A tryptophan, flanked by tyrosines and a phenylalanine, marks the site on peptidylprolyl isomerase where an 89-residue minibinder is modelled to sit. All the structures and outcomes described here come from computation, and none has been measured in an experiment.

Target sequence: MSLQIEVTQKGNGDREAKAGDNVSVHYRGALASNGEKFDASHDRSKPLAFKLGAGQAIQGWDQGISGMVVGEKRKLTIPPSLGYGNQKVGPIPAGSILGTNQTVIPV

Starting binder: QSYYALFAGGPVAALVAYIADEVKKKYGDVSDEKVLKYLKENPEYLDAAVEEMRILRKNNPKMFKGNLEFVKENLGEAAAKYLKEKLAQ

The predicted pose of the binder on its target:
């Protein structure tokens, strides 16, 4: 399977996130197989900031967040090859398909 | 609480963000000296970062380089050098 991108809410602006940008996101992550949450920025009331396209986040995020505008919400369904592959990472089993919802916020 | 709650962003990026927050809470800033002090006082976080970076080096060189840069950007040059020294062991 390939990365699946679903825009679930339109954003408010015209400026799109692109490789090299510092982006800040609120997000929720869950296993696609059973819907079990493995991570959420809202549990900390703090977004995650990173440089897009620089390999600081999983490859599914570098690809799937590219083009987002502030306030836009996307659901990503991320195949293992763009996530953690065949490696277990904390609560994420090896070979997991990841579901993530995120919104870009101003930095 | 658990740094594993940040896995959606990436294995090292999440841990680095958590450490930066804890250093700022404990010391008021994220200067090189305070970050290094925190890492030495909390070897479990350093050990976790080293292990994840070794896996990235083996399996995903682009993410390895990106996460080293993320450490430098969020914890400082001294922390990045300290991590690299541990990775060489």
């Amino acid at each position: 399977m390939s990365l699946q991108i679903e825009v679930t809410q339109k954003g408010n602006g015209d400026r799109e996130a692109k490789a090299g940008d510092n982006v800040s996101v609120h997000y929720r992550g869950a296993l696609a197989s059973n819907g079990e949450k493995f991570d959420a920025s809202h549990d900390r009331s703090k977004p995650l900031a990173f440089k897009l396209g620089a390999g600081q986040a999983i490859q599914g995020w570098d690809q799937g967040i590219s083009g987002m505008v502030v306030g836009e919400k996307r659901k990503l369904t991320i195949p293992p090859s763009l996530g953690y592959g065949n490696q277990k990472v904390g609560p994420i089993p090896a070979g997991s398909i990841l579901g993530t919802n995120q919104t870009v916020i101003p930095v | 609480q658990s740094y594993y709650a940040l896995f959606a962003g990436g294995p090292v990026a999440a841990l680095v963000a958590y450490i930066a927050d804890e250093v700022k809470k404990k010391y008021g800033d994220v200067s090189d000296e305070k970050v290094l002090k925190y890492l030495k006082e909390n070897p479990e976080y350093l050990d976790a970062a080293v292990e994840e970076m070794r896996i990235l080096r083996k399996n995903n060189p682009k993410m390895f380089k990106g996460n080293l840069e993320f450490v430098k950007e969020n914890l400082g040059e001294a922390a990045a050098k300290y991590l690299k020294e541990k990775l060489a062991q």

At the start, a binder loop running from Phe7 to Pro11 lies against that tryptophan, the target's Trp61, and against its Tyr27, Phe38 and Tyr84. The binder's first, third and fourth helices reach the surrounding surface. Each candidate edits the binder and is compared with the baseline, the best design up to that point.

Glu52, in the binder's third helix, only grazes target Gln87. What does E52S do?

Prediction: The modelled interface is essentially unchanged, and the baseline stays. Serine finds no lasting partner, so the glutamate's faint contact probably counts for little.

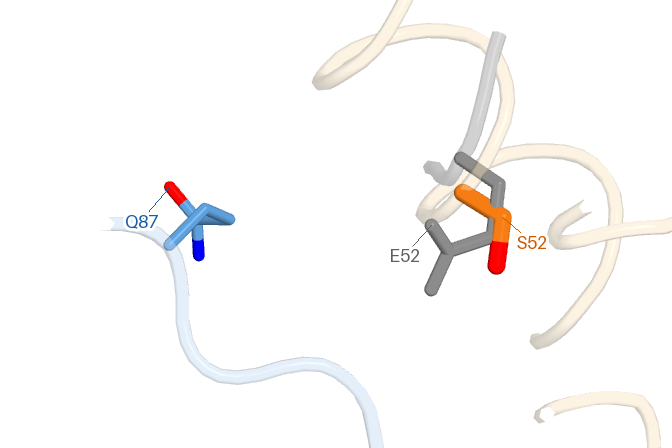
E52S beside target Gln87, with the old side chain gray, the new one orange and target residues blue. Each close-up shows one of several predicted models, with close polar atoms joined by dashes; some don't hold up in repeat predictions, and the text doesn't count them.

Ala17, in the binder's first helix, just brushes target Leu48. How does A17Q compare?

Prediction: The modelled interaction gets stronger, and this candidate becomes the baseline. Glutamine rests against Leu48, while binder Ala13, Ala14 and Asn59 gain contacts with target Leu48, Arg44 and Gln87, respectively. The longer side chain plausibly spans a gap that a methyl group leaves open.

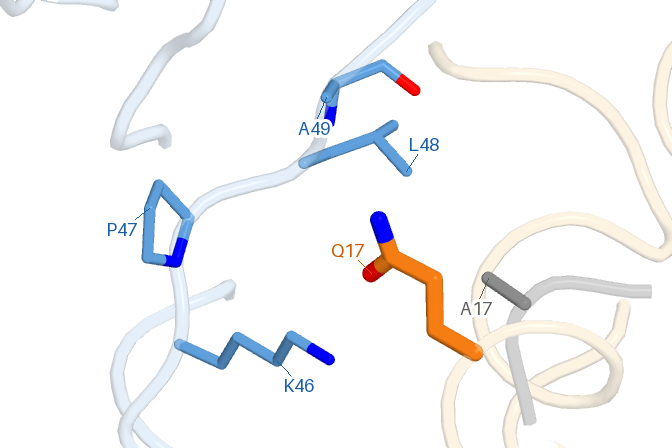
A17Q with target Lys46, Pro47, Leu48 and Ala49.

Binder Leu6, in the loop, skims target Asp39, and Phe70, in the fourth helix, lies against target Phe50 and Gln56. What follows from L6G together with F70M?

Prediction: The pair is superior by the score, and both edits are carried forward. Gly6 lightly touches target Tyr27, Asp39 and Arg44, while Met70 keeps only the Gln56 contact. Binder Gln17 gains a hydrogen bond to the backbone of target Ala49, and binder Met63 loses touch with target Tyr84. Glycine may let the loop settle more freely, but this comparison cannot divide the credit.

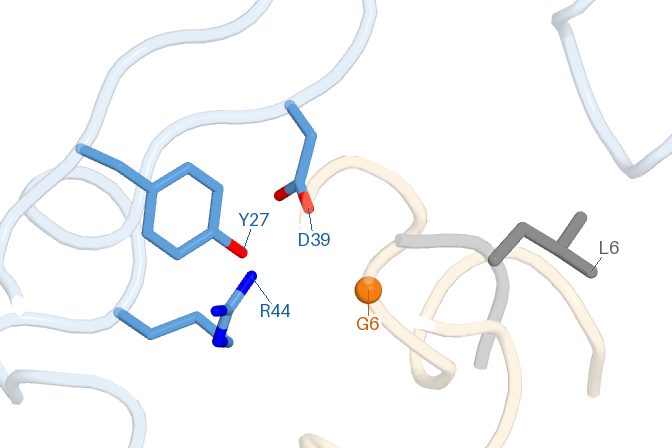
L6G near target Tyr27, Asp39 and Arg44, with the old binder laid onto the new pose.

The ring of binder Phe7 meets target Phe38, Val89, Gly90 and Pro91, and its backbone hydrogen-bonds to target Asp39 and Tyr84. In the third helix, Asn59 hydrogen-bonds to target Gln87. How do F7Y and N59Q fare together?

Prediction: Predicted affinity holds about level, so neither is kept. Tyr7 preserves the old contacts and adds target Ile92, while binder Gln59 touches Gln87 without the hydrogen bond. Binder Gly9 loses its backbone bond to target Ile58. Either aromatic ring seems to fit, though gains and losses could be cancelling.

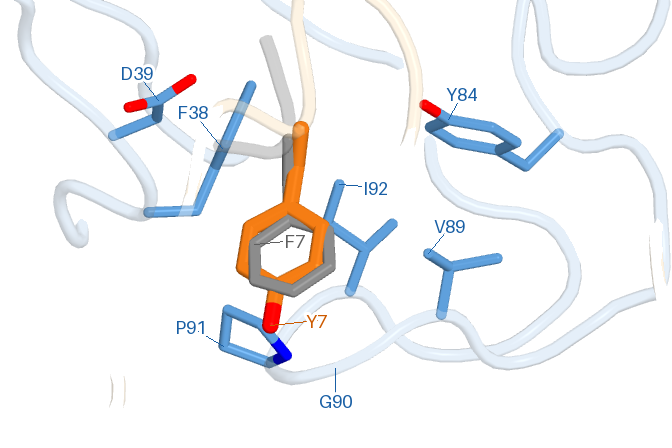
F7Y among target Phe38, Asp39, Tyr84, Val89, Gly90, Pro91 and Ile92.

Binder Gly9 makes a backbone-to-backbone hydrogen bond with target Ile58, and Glu52 now has no regular partner on the target. What happens with G9A and E52M?

Prediction: The modelled interface improves, and the baseline takes both edits. Ala9 keeps the backbone bond and adds contact with target Leu48 and Trp61, whereas Met52 merely grazes target Val89. A methyl group against the tryptophan's nonpolar ring is an attractive explanation, although the methionine may contribute too.

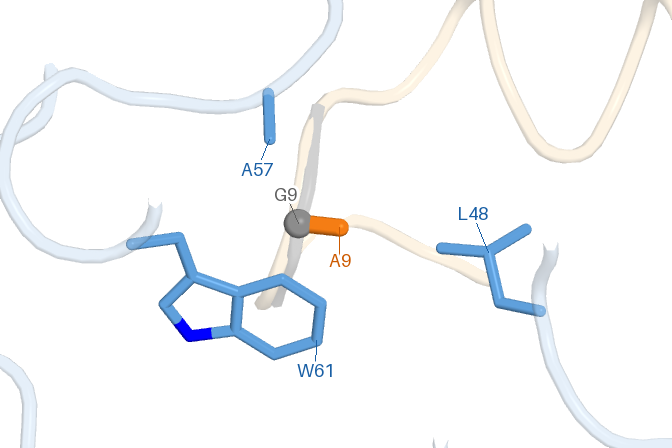
G9A with target Leu48, Ala57 and Trp61.

Ala8, in the binder's loop, nestles against target Tyr27, Phe38 and Asp39, with a backbone hydrogen bond to Asp39. Lys58, in the third helix, makes no persistent contact with the target. What is the effect of A8E with K58E?

Prediction: Predicted affinity falls sharply, and the pair is discarded. Glu8 meets target Tyr27, Gly29 and Phe38, and its backbone bonds to target Tyr84 instead of Asp39. Binder Phe7 also loses its hold on Asp39 and Phe38. A carboxylate probably suits this aromatic pocket poorly, especially beside an aspartate. Glu58 remains out of contact, but its charge reversal could share the blame.

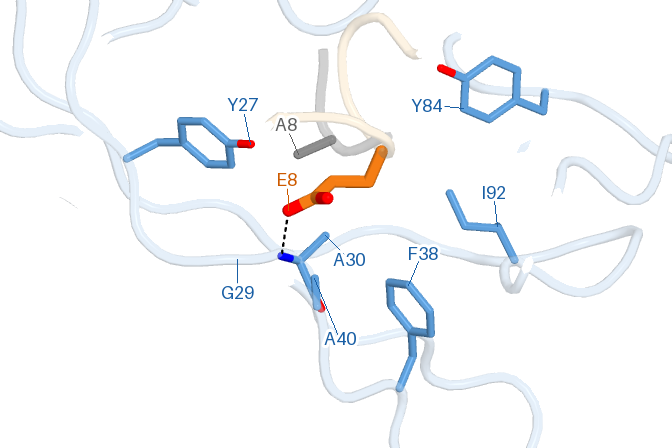
A8E with target Tyr27, Gly29, Phe38, Tyr84 and Ile92.

Binder Met70 leans on target Gln56. Does M70K make a difference?

Prediction: The two designs come out about even, and methionine stays. Lysine keeps the Gln56 contact and hydrogen-bonds to the backbone of target Ala49. Its long, flexible chain can apparently stand in for methionine's, and the new bond may only repay the cost of displacing water from a charged group.

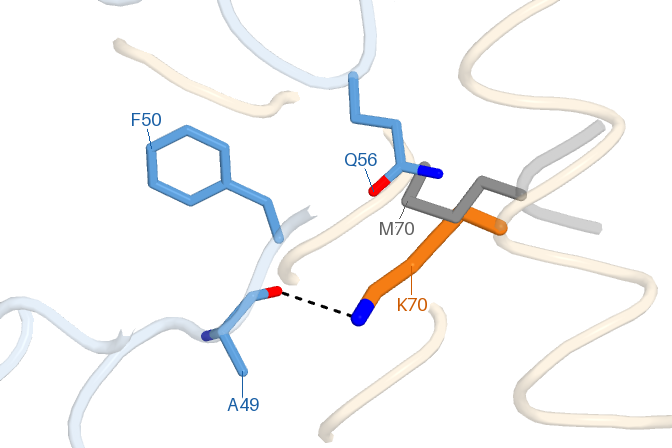
M70K beside target Ala49, Phe50 and Gln56.

Glu77, in the binder's fifth helix, has no steady contact with the target. What comes of E77S?

Prediction: The modelled interaction gets stronger, and Ser77 joins the baseline. Serine makes no lasting contact either. Elsewhere, the backbone of binder Ala8 gains a hydrogen bond to target Trp61, and binder Gln17 and Met63 settle against target Leu48 and Gly55, respectively. The effect seems indirect, and the contacts do not reveal how it arises.

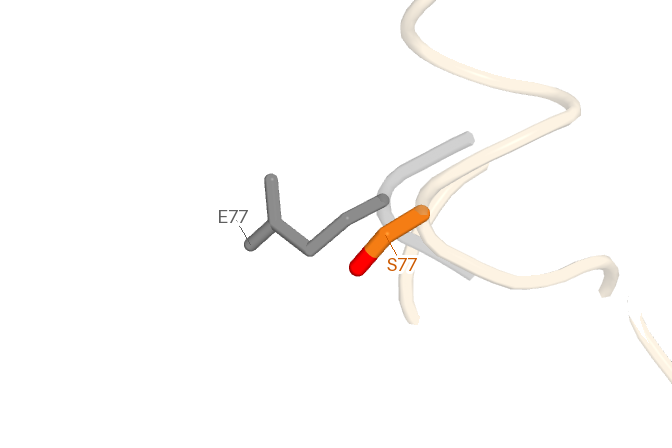
E77S, with no target residue close enough to be drawn.

Neither Ser2, near the binder's amino terminus, nor Lys25, in its first helix, engages the target. How do S2N and K25E perform?

Prediction: Predicted affinity hardly moves, and the baseline stands. Both new residues stay clear of the target, which probably explains why even a charge reversal goes unnoticed.

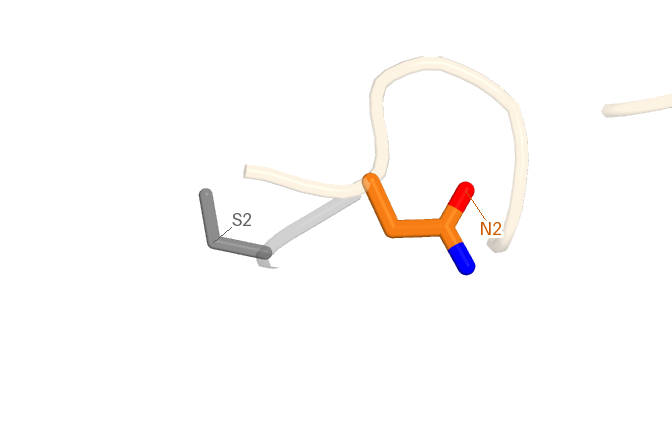
S2N, with the old binder laid onto the new pose and no target residue near enough to show.

Binder Leu46 belongs to the third helix and lacks a regular target partner. What does L46F bring?

Prediction: The candidate is inferior by the score and is set aside. Phenylalanine does not engage the target either, so the contacts offer no explanation. The larger ring might disturb the binder's own packing.

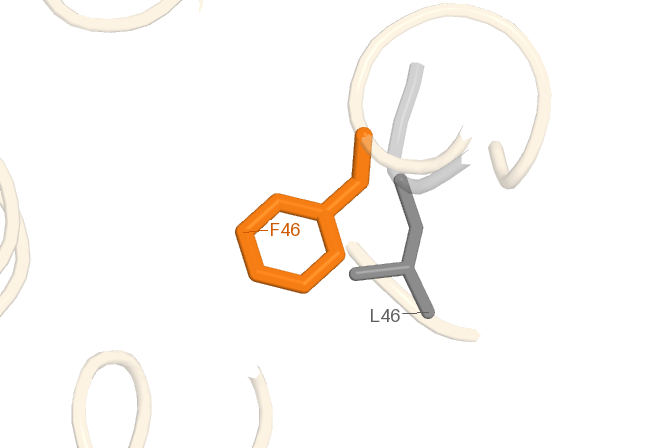
L46F, with no target residue within drawing range.

Binder Ala9 touches target Trp61 and shares a backbone hydrogen bond with target Ile58. How does the site respond to A9L?

Prediction: The modelled interface deteriorates, so alanine remains. Leucine keeps the Ile58 bond, reaches target Tyr27, Phe38, Ile58, Trp61 and Thr100, and bonds through its backbone to target Asp39. However, binder Phe7 loses its backbone bonds to target Asp39 and Tyr84 and its contact with target Val89. The extra bulk seems to fill the pocket at the price of shifting the loop, so a residue can gain contacts while the whole design suffers.

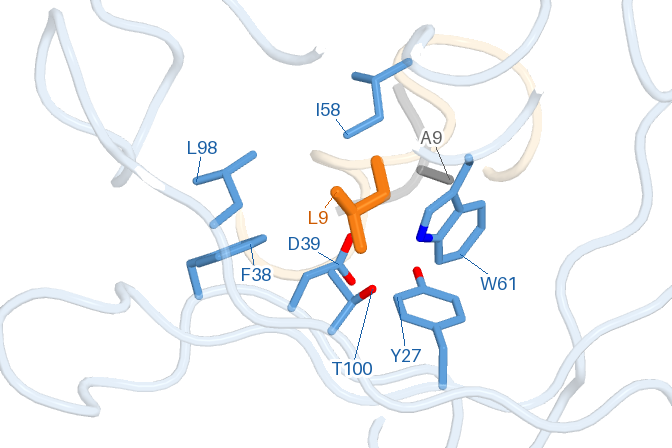
A9L among target Tyr27, Phe38, Asp39, Ile58, Trp61, Leu98 and Thr100.

Binder Ala49, in the third helix, has no enduring contact with the target. Where does A49I lead?

Prediction: The modelled interaction is about as strong as before, and the edit is not adopted. Isoleucine also stays off the target, and the binder apparently has room for it.

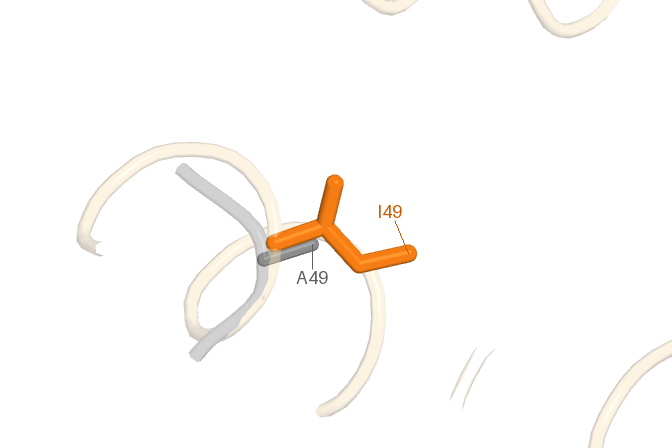
A49I, with no target residue close enough to appear.

Binder Ser2 and the third helix's Asp47 both lie outside the interface. What if S2N is paired with D47E?

Prediction: The score scarcely separates this candidate from the baseline, which is retained. Neither replacement picks up a target contact, and both preserve the polar character of their positions.

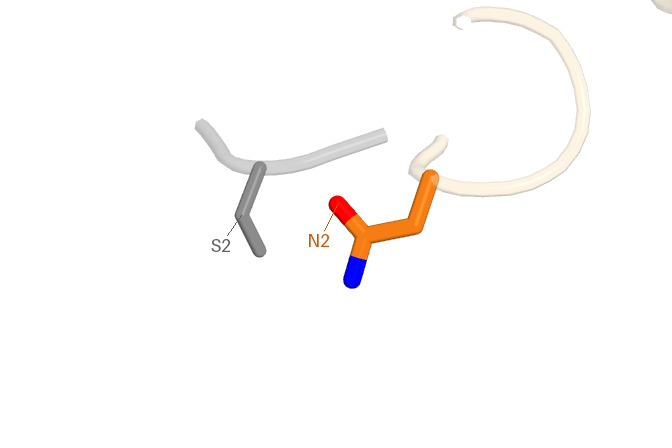
S2N with the old binder superposed on the new pose and no target residue in range.

Binder Leu56, also in the third helix, has no stable contact with the target. What is the result of L56A?

Prediction: The modelled interaction gets much weaker, and leucine is kept. Alanine has no target partner either, yet the interface rearranges. Binder Lys62 moves onto target Gly53 and Ala54, while hydrogen bonds from binder Gly10 to target Tyr84 and from binder Asn67 to target Gly55 disappear. So does the salt bridge between binder Glu73 and target Lys51. Leu56 may brace the fold that positions these residues.

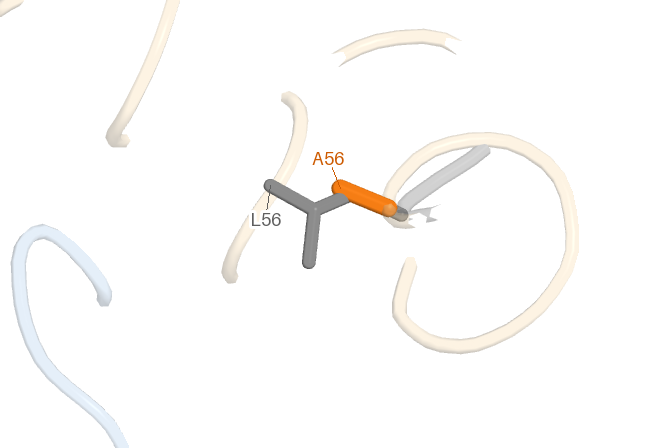
L56A, with no target residue near enough to be drawn.

Binder Met70 rests on target Gln56. How does M70F, a return to the starting residue, compare?

Prediction: Predicted affinity falls, and the baseline keeps methionine. Phenylalanine touches Gln56 and regains target Phe50, to no overall benefit. Since lysine does about as well as methionine, this spot seems to prefer a flexible chain to a rigid ring. The result also suggests that F70M contributes to the earlier gain with L6G.

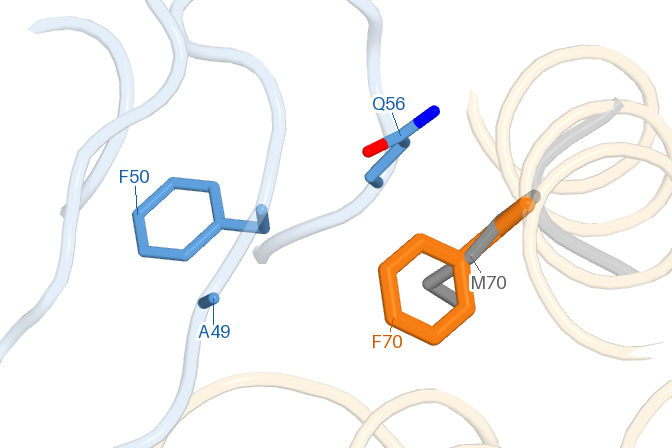
M70F beside target Ala49, Phe50 and Gln56.

Binder Ala9 sits against target Trp61, its backbone bonded to target Ile58. What does A9E do there?

Prediction: The modelled interface deteriorates severely, and the edit is dropped. Glutamate keeps the Ile58 bond and extends among target Tyr27, Phe38, Trp61 and Thr100, bringing its negative charge close to target Asp39. Binder Phe7 loses its bond to target Tyr84 and its contacts with target Val89 and Gly90. Repulsion and a buried charge probably add to the crowding inferred for leucine.

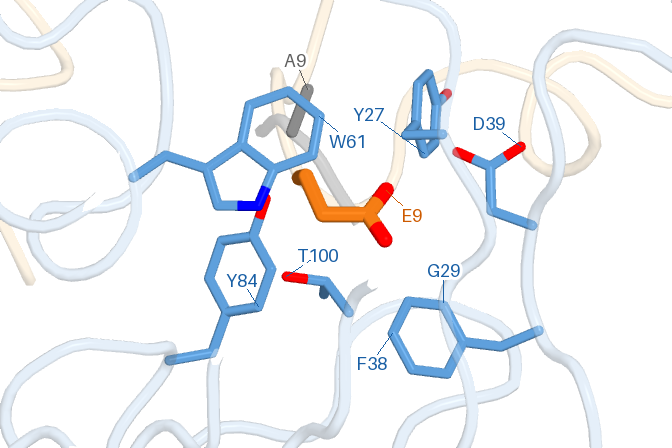
A9E among target Tyr27, Phe38, Asp39, Trp61, Tyr84 and Thr100.

Binder Gln17 lies along target Leu48 and hydrogen-bonds to the backbone of target Ala49. How does Q17Y fare?

Prediction: It is far inferior by the score, and glutamine stays. Tyrosine preserves both interactions and also presses against Ala49, while binder Ala5, Gly6 and Ala9 acquire new target contacts. None of this explains the drop. Perhaps alanine is too short here and tyrosine too bulky or rigid, with glutamine fitting between them.

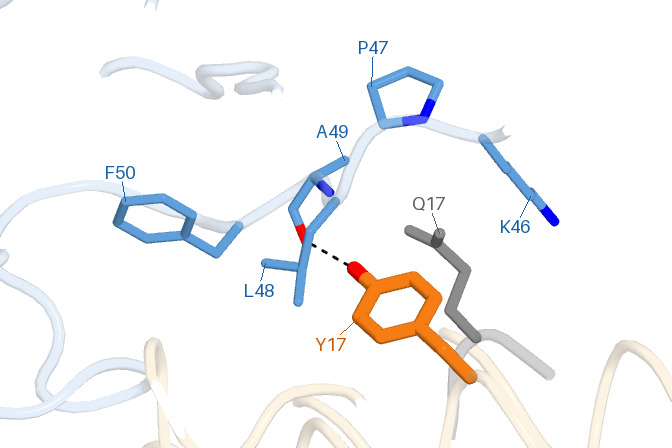
Q17Y with target Lys46, Pro47, Leu48, Ala49 and Phe50.

Pro11, in the binder's loop, sits against target Tyr84. What follows from P11V?

Prediction: Predicted affinity falls steeply, so proline is retained. The candidate cannot be placed on the target with confidence, leaving valine's contacts unknown. Proline restricts the backbone and pairs well with aromatic rings, and valine may fail to hold the loop in the same shape.

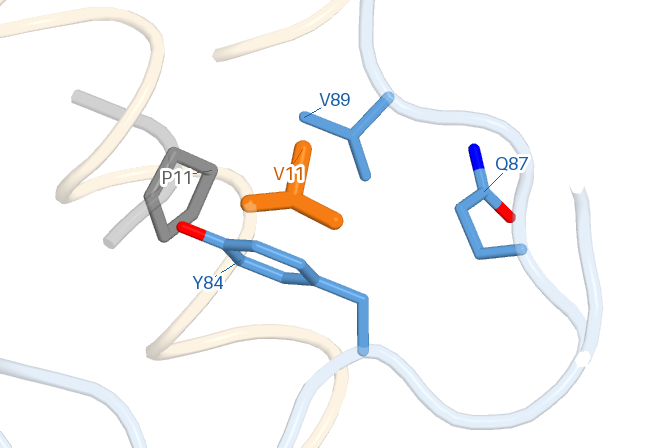
P11V with target Tyr84, Gln87 and Val89.

Tyr4, early in the binder's loop, has no consistent target partner. What changes with Y4Q?

Prediction: The modelled interface is neither better nor worse to any clear degree, and the baseline holds. Glutamine reaches target Asp43 and Arg44, but these contacts at the rim seem to add little.

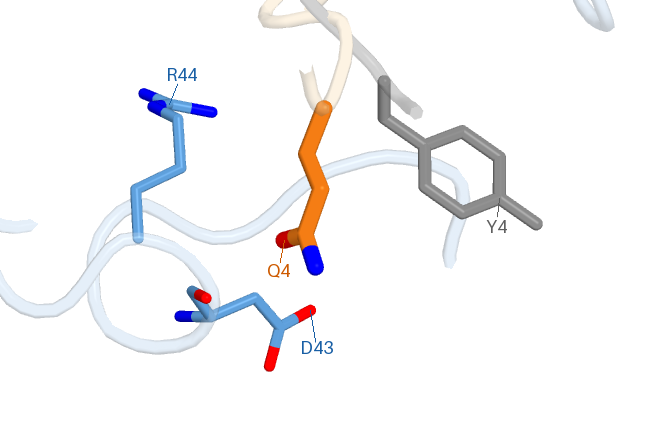
Y4Q near target Asp43 and Arg44, with the old binder laid onto the new pose.

The best design overall is the baseline established by E77S, which also carries L6G, G9A, A17Q, E52M and F70M. It is far superior to the starting binder by the score, and its interface is predicted with confidence.

Final binder: QSYYAGFAAGPVAALVQYIADEVKKKYGDVSDEKVLKYLKENPEYLDAAVEMMRILRKNNPKMFKGNLEMVKENLGSAAAKYLKEKLAQ

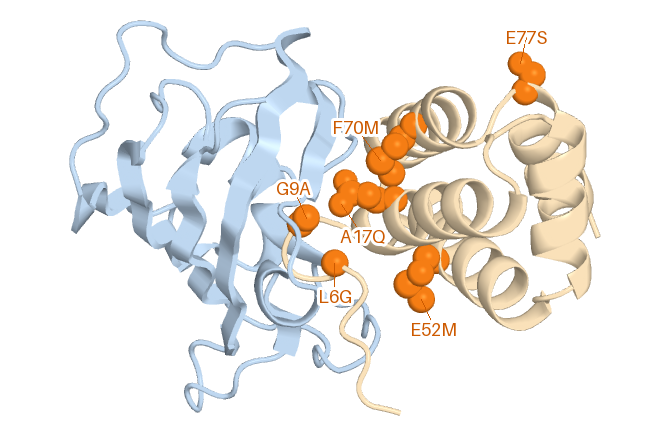
The whole final complex, with the target pale blue, the binder pale orange and the side chains that differ from the start as orange spheres.

For this target, the predictions favor a compact, uncharged binder loop whose backbone hydrogen-bonds to the target's Asp39, Ile58, Trp61 and Tyr84. Binder position 7 suits an aromatic ring against the target's Val89 to Pro91. Small side chains at positions 8 and 9 fit beside the target's Tyr27, Phe38 and Trp61, followed by Gly10 and a proline at 11 against target Tyr84.

Around that loop, the models favor a slender polar side chain, glutamine, at binder position 17, along target Leu48 and Ala49, and a flexible methionine or lysine at 70, against target Gln56. Other contacts are present but never tested singly: binder Asp21 and Glu73 form salt bridges with target Lys46 and Lys51, Ile55 and Asn59 meet target Gln87, and Met63 and Asn67 hold the target's Gly55 region. Away from the interface, the binder is predicted to do best with leucines at 46 and 56 and serine at 77.

The predictions argue against bulk or negative charge at binder position 9, probably negative charge at 8 as well, aromatic rings at 17, 46 and 70, and giving up Pro11 or shrinking Leu56. Extra contacts appear worthwhile only when the loop keeps its backbone grip on the pocket.